Designing an antibody Fv against a Variovorax DUF695 protein

The starting design is an antibody Fv that sits across strands, loops and helices of its target, a DUF695 domain-containing protein from Variovorax sp. 770b2.

Target: MYRFLKEFAPGFDKATQPERFTIVWKYQGNRGMPAIAEREHMDAMEDALETADGTGSSVTPVIVSTGNNVRQWIYYVQSRQEFVDRLKVTLQKMPGLPLEVRSERDPEWKTYEAFKASVRD

Starting design: VH: QVQLVQSGAEVKKPGSSVKVSCKASGGSGGLYQISWVRQAPGQGLEWMGSIIPILDFANYAQKFQGRVTITADESTSTAYMELSSLRSEDTAVYYCARLVRTGLDHWGQGTLVTVSS VL: DIQMTQSPSSVSASVGDRVTITCRASQGFSSFFNWYQQKPGKAPKLLIYAANKLQSGVPSRFSGSGSGTDFTLTISSLQPEDFATYYCQQNYGYSTFGQGTKVEIK

The two are predicted to dock like this:
């Protein structure tokens, strides 16, 4: 199961958001899907992160995938450090979440473009 | 293979602090999430806290809140645990362990901290 | 505040016996429920993760079961190398270990 960003505003330049963050929540669910209570915590974390006082640098949520006992969130961001700070504020409000976080530079959005190509059929 | 190597044994006086290091070497996965677990002589395992290293963000067991500080340095693949205001009951072996799936799959060798008056 | 009640506190058993250890959690998720083996002077070793998943390199005589608040570790045919202390753990956000179960060879 997945959600992904399909369309962009006219003039959107992916190169302005070259830092790719991957947030991973591993679980042991039913047929690879999380229990309702755990999914509600995942959704609450996502909502808090995306509605944080983020009037700073640009952040674009591009992919959310859930299945095979893992949920992943993929963001492309303008400022690595400002996104780290936003995530820390979010986690201070929601302590104890079982998260792994990674970042890499991906100025060409290769991960997003490969995903988008794989789901067109 | 990932290995977690901890700093050596320490002897401390009551009221002092100790800082134990845990360096990840080998493998390609980095630190991911590191937990600190202690074990007093003849006693069970006790979780102290964990850290998400890229964020330098830690959660602590309520018992240790205010006395423990867990930090990480991604550039050296090293996590740290500092315990302050030491008491004799803090005498224990202190372990670091790495989370991969939902369990602590790799453990350091342990660091004995002895607090004696 | 999660509480973990592990029983029995010790077991004396013979080689070849089936050994069963139980753990009750006051709350938590089975996807984060784990079992560890610890031998004297050694760090703990992960045996079972997510209630019933066997860690790589662990013999198949070890198995885990349970859900919700009640979990079981079973050793189907005890071997001499299995005498150790066993711990359950709930590892969701804030973690808690059980008190331990010492398995001694009779």
């Amino acid at each position: 199961m997945y959600r992904f960003l399909k369309e962009f505003a006219p003039g959107f330049d992916k190169a302005t958001q070259p830092e790719r963050f991957t947030i991973v929540w591993k679980y042991q669910g039913n047929r690879g899907m999380p229990a309702i209570a755990e999914r509600e915590h995942m959704d609450a974390m996502e909502d808090a992160l995306e509605t944080a006082d983020g009037t700073g640098s640009s952040v674009t949520p591009v992919i959310v995938s859930t299945g095979n006992n893992v949920r992943q969130w993929i963001y492309y961001v303008q400022s690595r450090q400002e996104f780290v700070d936003r995530l820390k504020v979010t986690l201070q409000k929601m302590p104890g979440l079982p998260l792994e976080v990674r970042s890499e530079r991906d100025p060409e959005w290769k991960t997003y473009e490969a995903f988008k190509a794989s789901v067109r059929d | 293979q990932v290995q977690l190597v901890q700093s050596g044994a320490e002897v401390k006086k009551p009221g002092s602090s100790v800082k134990v290091s845990c360096k990840a070497s080998g493998g390609s996965g980095g630190l991911y999430q590191i937990s600190w677990v202690r074990q007093a002589p003849g006693q069970g395992l006790e979780w102290m806290g964990s850290i998400i290293p890229i964020l330098d963000f830690a959660n602590y067991a309520q018992k240790f809140q205010g006395r423990v500080t867990i930090t990480a340095d991604e550039s050296t693949s090293t996590a740290y645990m500092e315990l302050s205001s030491l008491r004799s009951e803090d005498t224990a072996v202190y372990y670091c362990a790495r989370l991969v799936r939902t369990g602590l799959d790799h453990w350091g060798q342990g660091t004995l901290v002895t607090v004696s008056s | 505040d999660i509480q973990m009640t592990q029983s029995p506190s010790s077991v004396s058993a013979s080689v070849g016996d089936r050994v069963t250890i139980t753990c009750r959690a006051s709350q938590g998720f089975s996807s984060f429920f784990n079992w560890y083996q610890q031998k004297p002077g050694k760090a703990p070793k992960l045996l079972i993760y997510a209630a019933n998943k066997l860690q790589s390199g662990v013999p198949s005589r070890f198995s885990g079961s349970g859900s919700g608040t009640d979990f079981t570790l079973t050793i189907s045919s005890l071997q001499p190398e299995d005498f150790a202390t066993y711990y359950c753990q709930q590892n969701y956000g804030y973690s808690t270990f059980g008190q331990g179960t010492k398995v001694e060879i009779k």

All structures and binding outcomes here are computed predictions, not measurements. Numbering is sequential along each chain; antibody residues are marked VH or VL, and unmarked residues are the target's.

VH Ile54 lies on the strand from Val101 to Ser103, VH Leu55 and VH Phe57 meet a helix, and VH Gln33 hydrogen-bonds to the Leu99 backbone. VL covers Gln28, Glu38, His41 and the loop around Pro98. Each step starts from the best design so far and is judged against it.

1. VH Leu31 in CDR-H1 has no steady contact, and VH Arg101 in CDR-H3 grazes Lys26. Does VH L31S/R101G leave the target bound more firmly? Yes, the prediction is firmer binding, and both swaps are kept. VH Ser31 brushes Glu100 and Val101, VH Gly101 brushes Lys26 and Glu100, and framework VH Glu74 gains a salt bridge to Arg80. Smaller residues may let VH settle better, though neither swap can be credited alone.

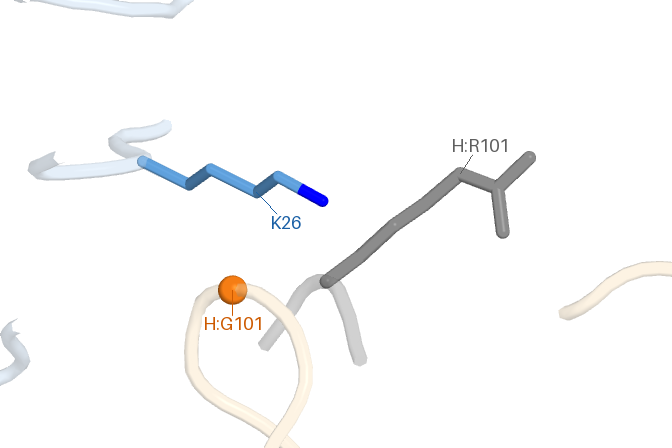
VH R101G beside target Lys26, with the old side chain gray, the new residue orange and the target blue. These views use one predicted model apiece and draw its polar contacts as dashes; the description keeps to bonds found in a majority of the models.

2. VL Phe29 in CDR-L1 rests against His41. Is VL F29Y an improvement? Yes, predicted binding improves, and the swap is carried forward. Tyrosine keeps the packing and adds a hydrogen bond to His41, which probably explains the gain. Elsewhere, VH Ser31 and VH Asn59 gain hydrogen bonds to the backbones of Val101 and Gly96 respectively, while VL Ser31 loses its bond to Gln28.

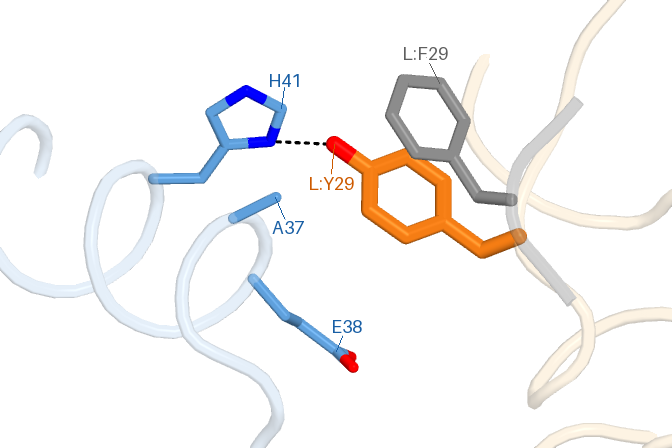
VL F29Y with target Ala37, Glu38 and His41.

3. VH Gln33 in CDR-H1 now hydrogen-bonds to the backbones of Leu97 and Leu99. How would you describe the impact of VH Q33L? Strongly negative in the prediction, so glutamine stays. Leucine only skims those residues, and VH Ile52 and VH Ile54 lose packing. The exposed loop backbone seems to need a polar partner, which a hydrocarbon side chain cannot be.

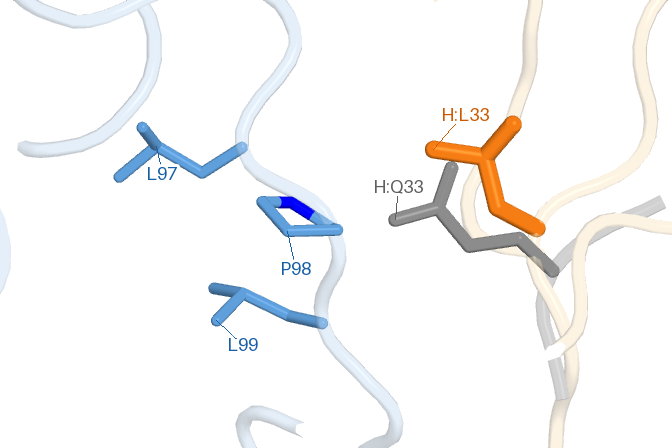
VH Q33L with target Leu97, Pro98 and Leu99.

4. VH Gly101 lightly touches Lys26 and Glu100. Is VH G101S good or bad for binding? It is predicted to be very bad and is dropped. Serine packs against Lys26, but VH Thr102 loses Tyr27 and VL Tyr49 loses Gln28. Glycine may allow a loop shape that even a small side chain disturbs.

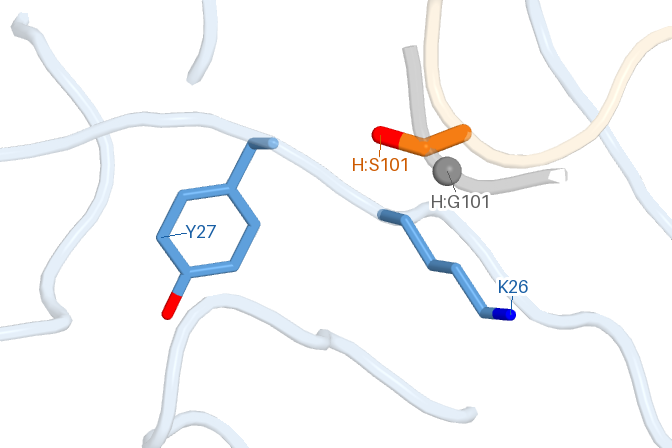
VH G101S with target Lys26 and Tyr27.

5. VL Tyr29 both packs against His41 and hydrogen-bonds to it. How would you characterise VL Y29L? Unfavourable: modelled binding suffers greatly, and tyrosine stays. Leucine finds no steady contact, and the VH hydrogen bonds gained in step 2 disappear. Taken with phenylalanine's result, this suggests that a ring is needed to reach His41 and a hydroxyl secures it.

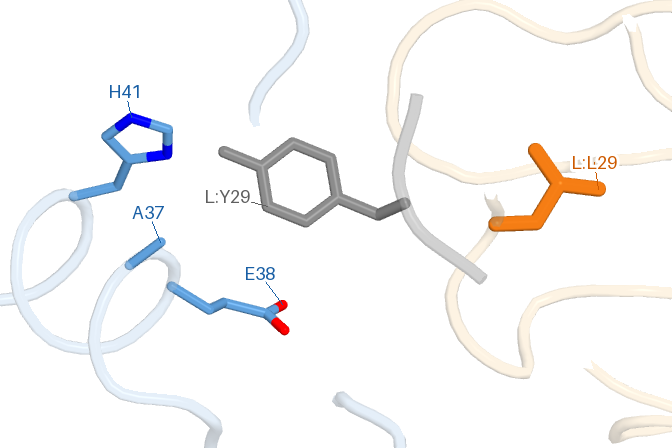
VL Y29L with target Ala37, Glu38 and His41.

6. VH Phe57 in CDR-H2 lies against Lys88, Leu91 and Gln92, and VL Phe32 in CDR-L1 against Glu38 and Pro98. What does VH F57Q/VL F32Y do to target engagement? Weaker engagement is predicted, so neither swap is kept. VL Tyr32 retains its packing and adds hydrogen bonds to Trp25 and Glu38. VH Gln57 bonds to the Lys88 backbone but gives up Leu91 and Gln92, and the VH bonds from step 2 are lost. These losses may outweigh the new bonds, although the swaps cannot be judged separately.

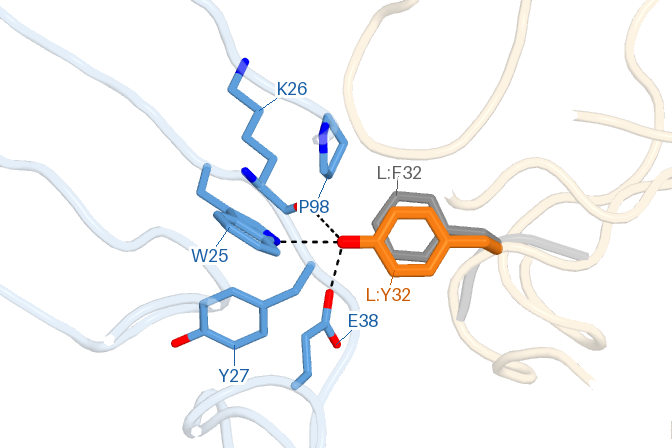
VL F32Y with target residues including Trp25, Glu38 and Pro98.

7. VH Phe57 thus still covers Lys88, Leu91 and Gln92. Does VH F57N hold the target more firmly? No, far less firmly by prediction, and it is discarded. The variant has no reliable placement, so its contacts cannot be read. A short amide is probably a poor substitute for a broad ring on this helix.

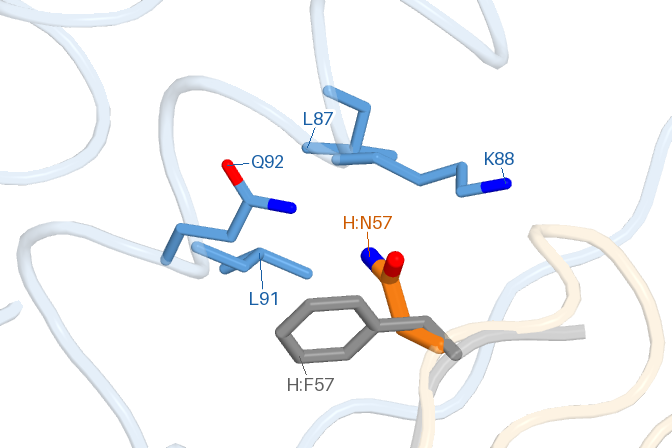
VH F57N laid onto the earlier design's pose, with target Leu87, Lys88, Leu91 and Gln92.

8. VH Leu55 in CDR-H2 nestles among Val84, Leu87 and Val101, while VL Tyr29 holds His41. Is VH L55F/VL Y29F an improvement? No, it is a large predicted regression and is set aside. How the variant sits is uncertain. It removes the hydroxyl that helped in step 2, and a ring at VH 55 may also crowd the hydrophobic patch.

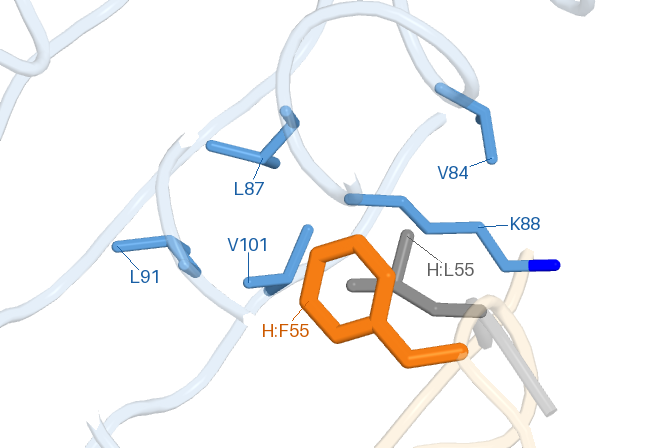
VH L55F with target residues including Val84, Leu87 and Val101.

9. VH Gln33 still bonds to the Leu97 and Leu99 backbones. What is the impact of VH Q33F? The computed effect is strongly negative, so glutamine remains. The ring makes only glancing contact with those residues, and packing is lost elsewhere, including that of VH Phe57 on Lys88. As with leucine, the missing hydrogen bonds are the likely cause.

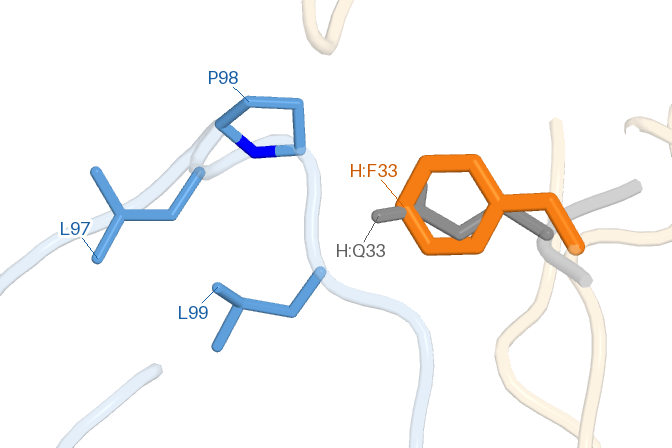
VH Q33F with target Leu97, Pro98 and Leu99.

10. VL Lys53 in CDR-L2 just reaches Gln28. Good or bad for binding: VL K53P? Neither: predicted binding is about the same, and lysine stays. Proline packs against Gln28 while VL Tyr49 stops doing so, perhaps an even trade.

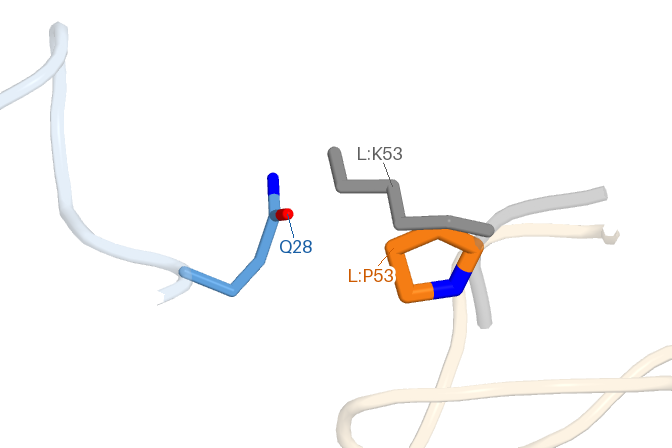
VL K53P with target Gln28.

11. VH Leu55 contacts Val84, Leu87 and Val101; VL Ser31 in CDR-L1 touches Gln28 and hydrogen-bonds to Glu38. How would you characterise VH L55I/VL S31K? Unfavourable: expected binding falls sharply, and both swaps are dropped. Isoleucine keeps Val84 and Leu87 and bonds to Lys88 through its backbone, but loses Val101. Lysine merely grazes Gln28, Ala35 and Glu38, forming no salt bridge. Altered branching, the lost serine bond or both could be responsible.

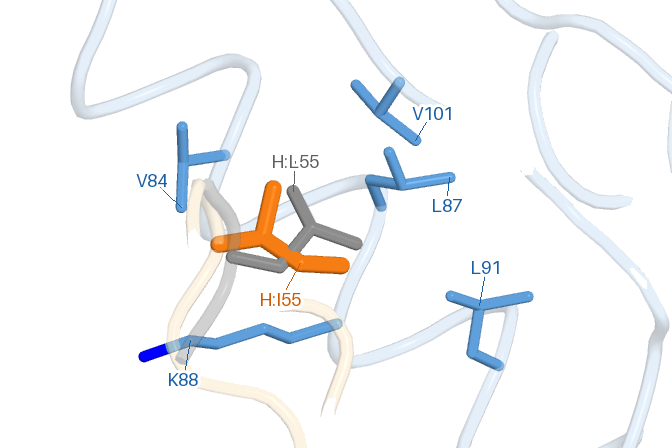
VH L55I with target residues including Val84, Leu87, Lys88 and Val101.

12. VH Leu99 in CDR-H3 leans on Pro98. What would you predict for engagement after VH L99R? It is computed to be stronger, and the swap is kept. Arginine also leans on Pro98, presumably through its aliphatic stem. VL Lys53 gains packing on Gln28, while VH Leu55 loses Val101 and VH Thr102 loses Tyr27. These contacts do not clearly explain the gain.

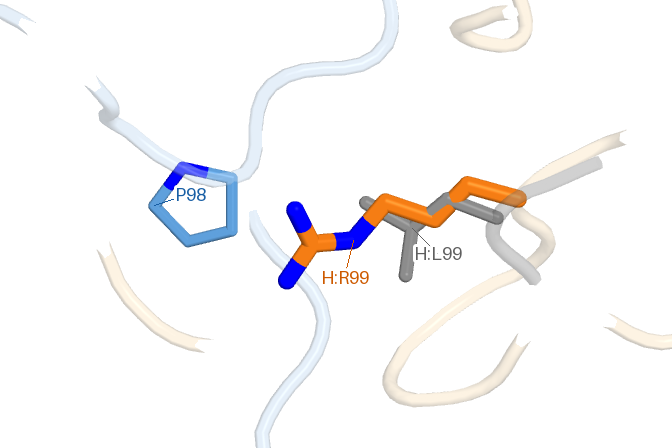
VH L99R with target Pro98.

13. VH Leu55 now sits against Val84, Leu87 and Lys88. Does VH L55N leave the target bound more firmly? No, predicted binding is much weaker, so leucine stays. Asparagine retains only Val84; VH Ile54 trades Ser103 for Phe21, and VH Asn59 loses Pro95. Since asparagine is branched much like leucine, its polarity is the likely mismatch.

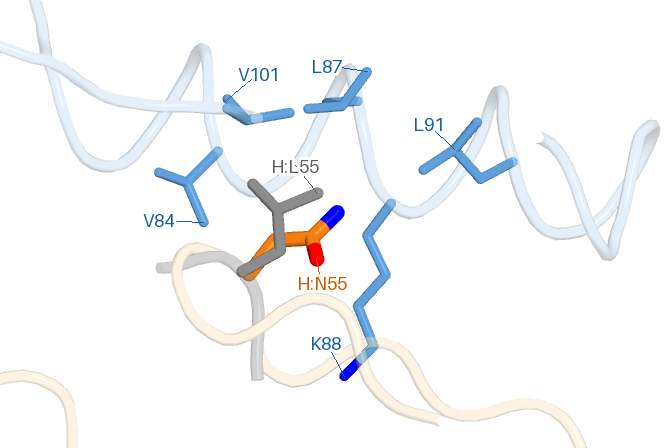
VH L55N with target residues including Val84, Leu87 and Lys88.

14. In CDR-H2, VH Ile52 presses on Val101 and VH Asp56 brushes Lys88. Does VH I52D/D56K improve binding? No, the prediction is a severe regression, and neither swap is kept. No dependable pose emerges. A carboxylate beside Val101 could be costly, as could a positive charge near Lys88, but their shares are unknown.

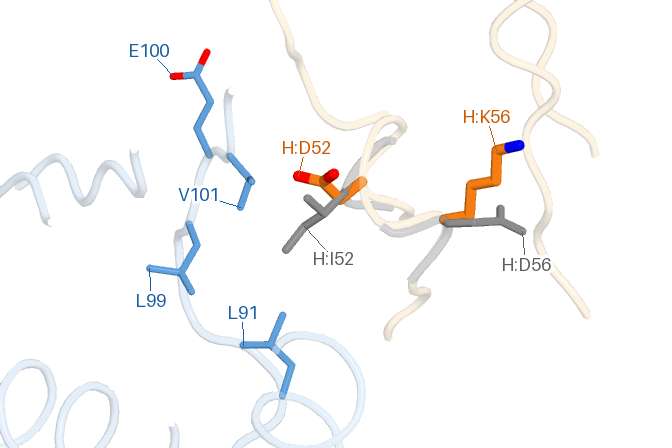
VH I52D/D56K with target Leu91, Leu99, Glu100 and Val101.

15. VH Leu55 still meets Val84, Leu87 and Lys88. How would you describe the impact of VH L55Y? Strongly negative as modelled, so leucine is retained. The variant cannot be placed with confidence. A bulky ring may not fit here, which would agree with step 8.

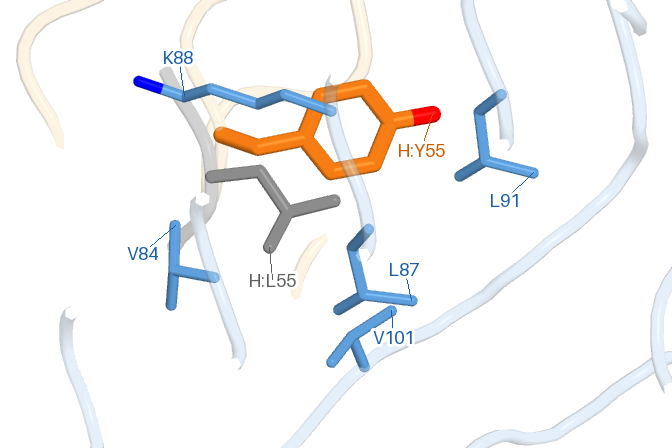
VH L55Y with target residues including Val84, Leu87 and Lys88.

The best design overall comes from step 12 and carries VH L31S/R101G/L99R and VL F29Y. It is predicted to bind far better than the start, with a confidently modelled interface.

Final design: VH: QVQLVQSGAEVKKPGSSVKVSCKASGGSGGSYQISWVRQAPGQGLEWMGSIIPILDFANYAQKFQGRVTITADESTSTAYMELSSLRSEDTAVYYCARRVGTGLDHWGQGTLVTVSS VL: DIQMTQSPSSVSASVGDRVTITCRASQGYSSFFNWYQQKPGKAPKLLIYAANKLQSGVPSRFSGSGSGTDFTLTISSLQPEDFATYYCQQNYGYSTFGQGTKVEIK

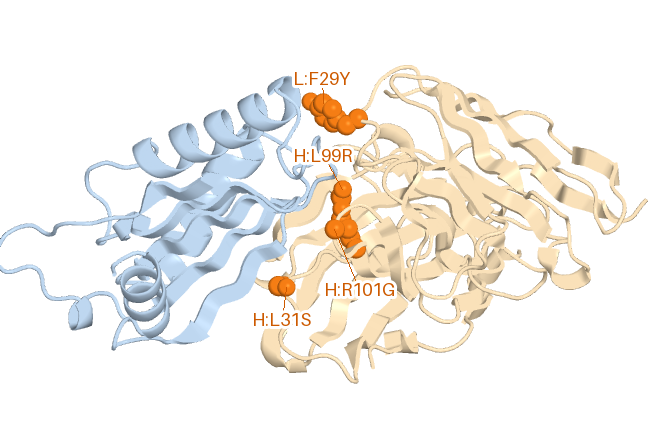
The final complex, with the target pale blue, the binder pale orange and side chains that differ from the start as orange spheres.

The predictions favour a hydrophobic CDR-H2: isoleucines at VH 52 and 54 against Val101, leucine at VH 55 against Val84 and Leu87, and phenylalanine at VH 57 over Leu91. They favour polar partners for the target's backbone, above all VH Gln33, and aromatic residues in VL, with VL Tyr29 and VL Tyr92 bonding to His41 and VL Phe32 against Pro98. VH Ser31 together with VH Gly101 is preferred, as is arginine at VH 99, while VL 53 tolerates proline. They argue against hydrophobic replacements at VH 33, polar or aromatic residues at VH 55, a short amide at VH 57, serine at VH 101, leucine at VL 29, and the paired charge changes at VH 52 and 56.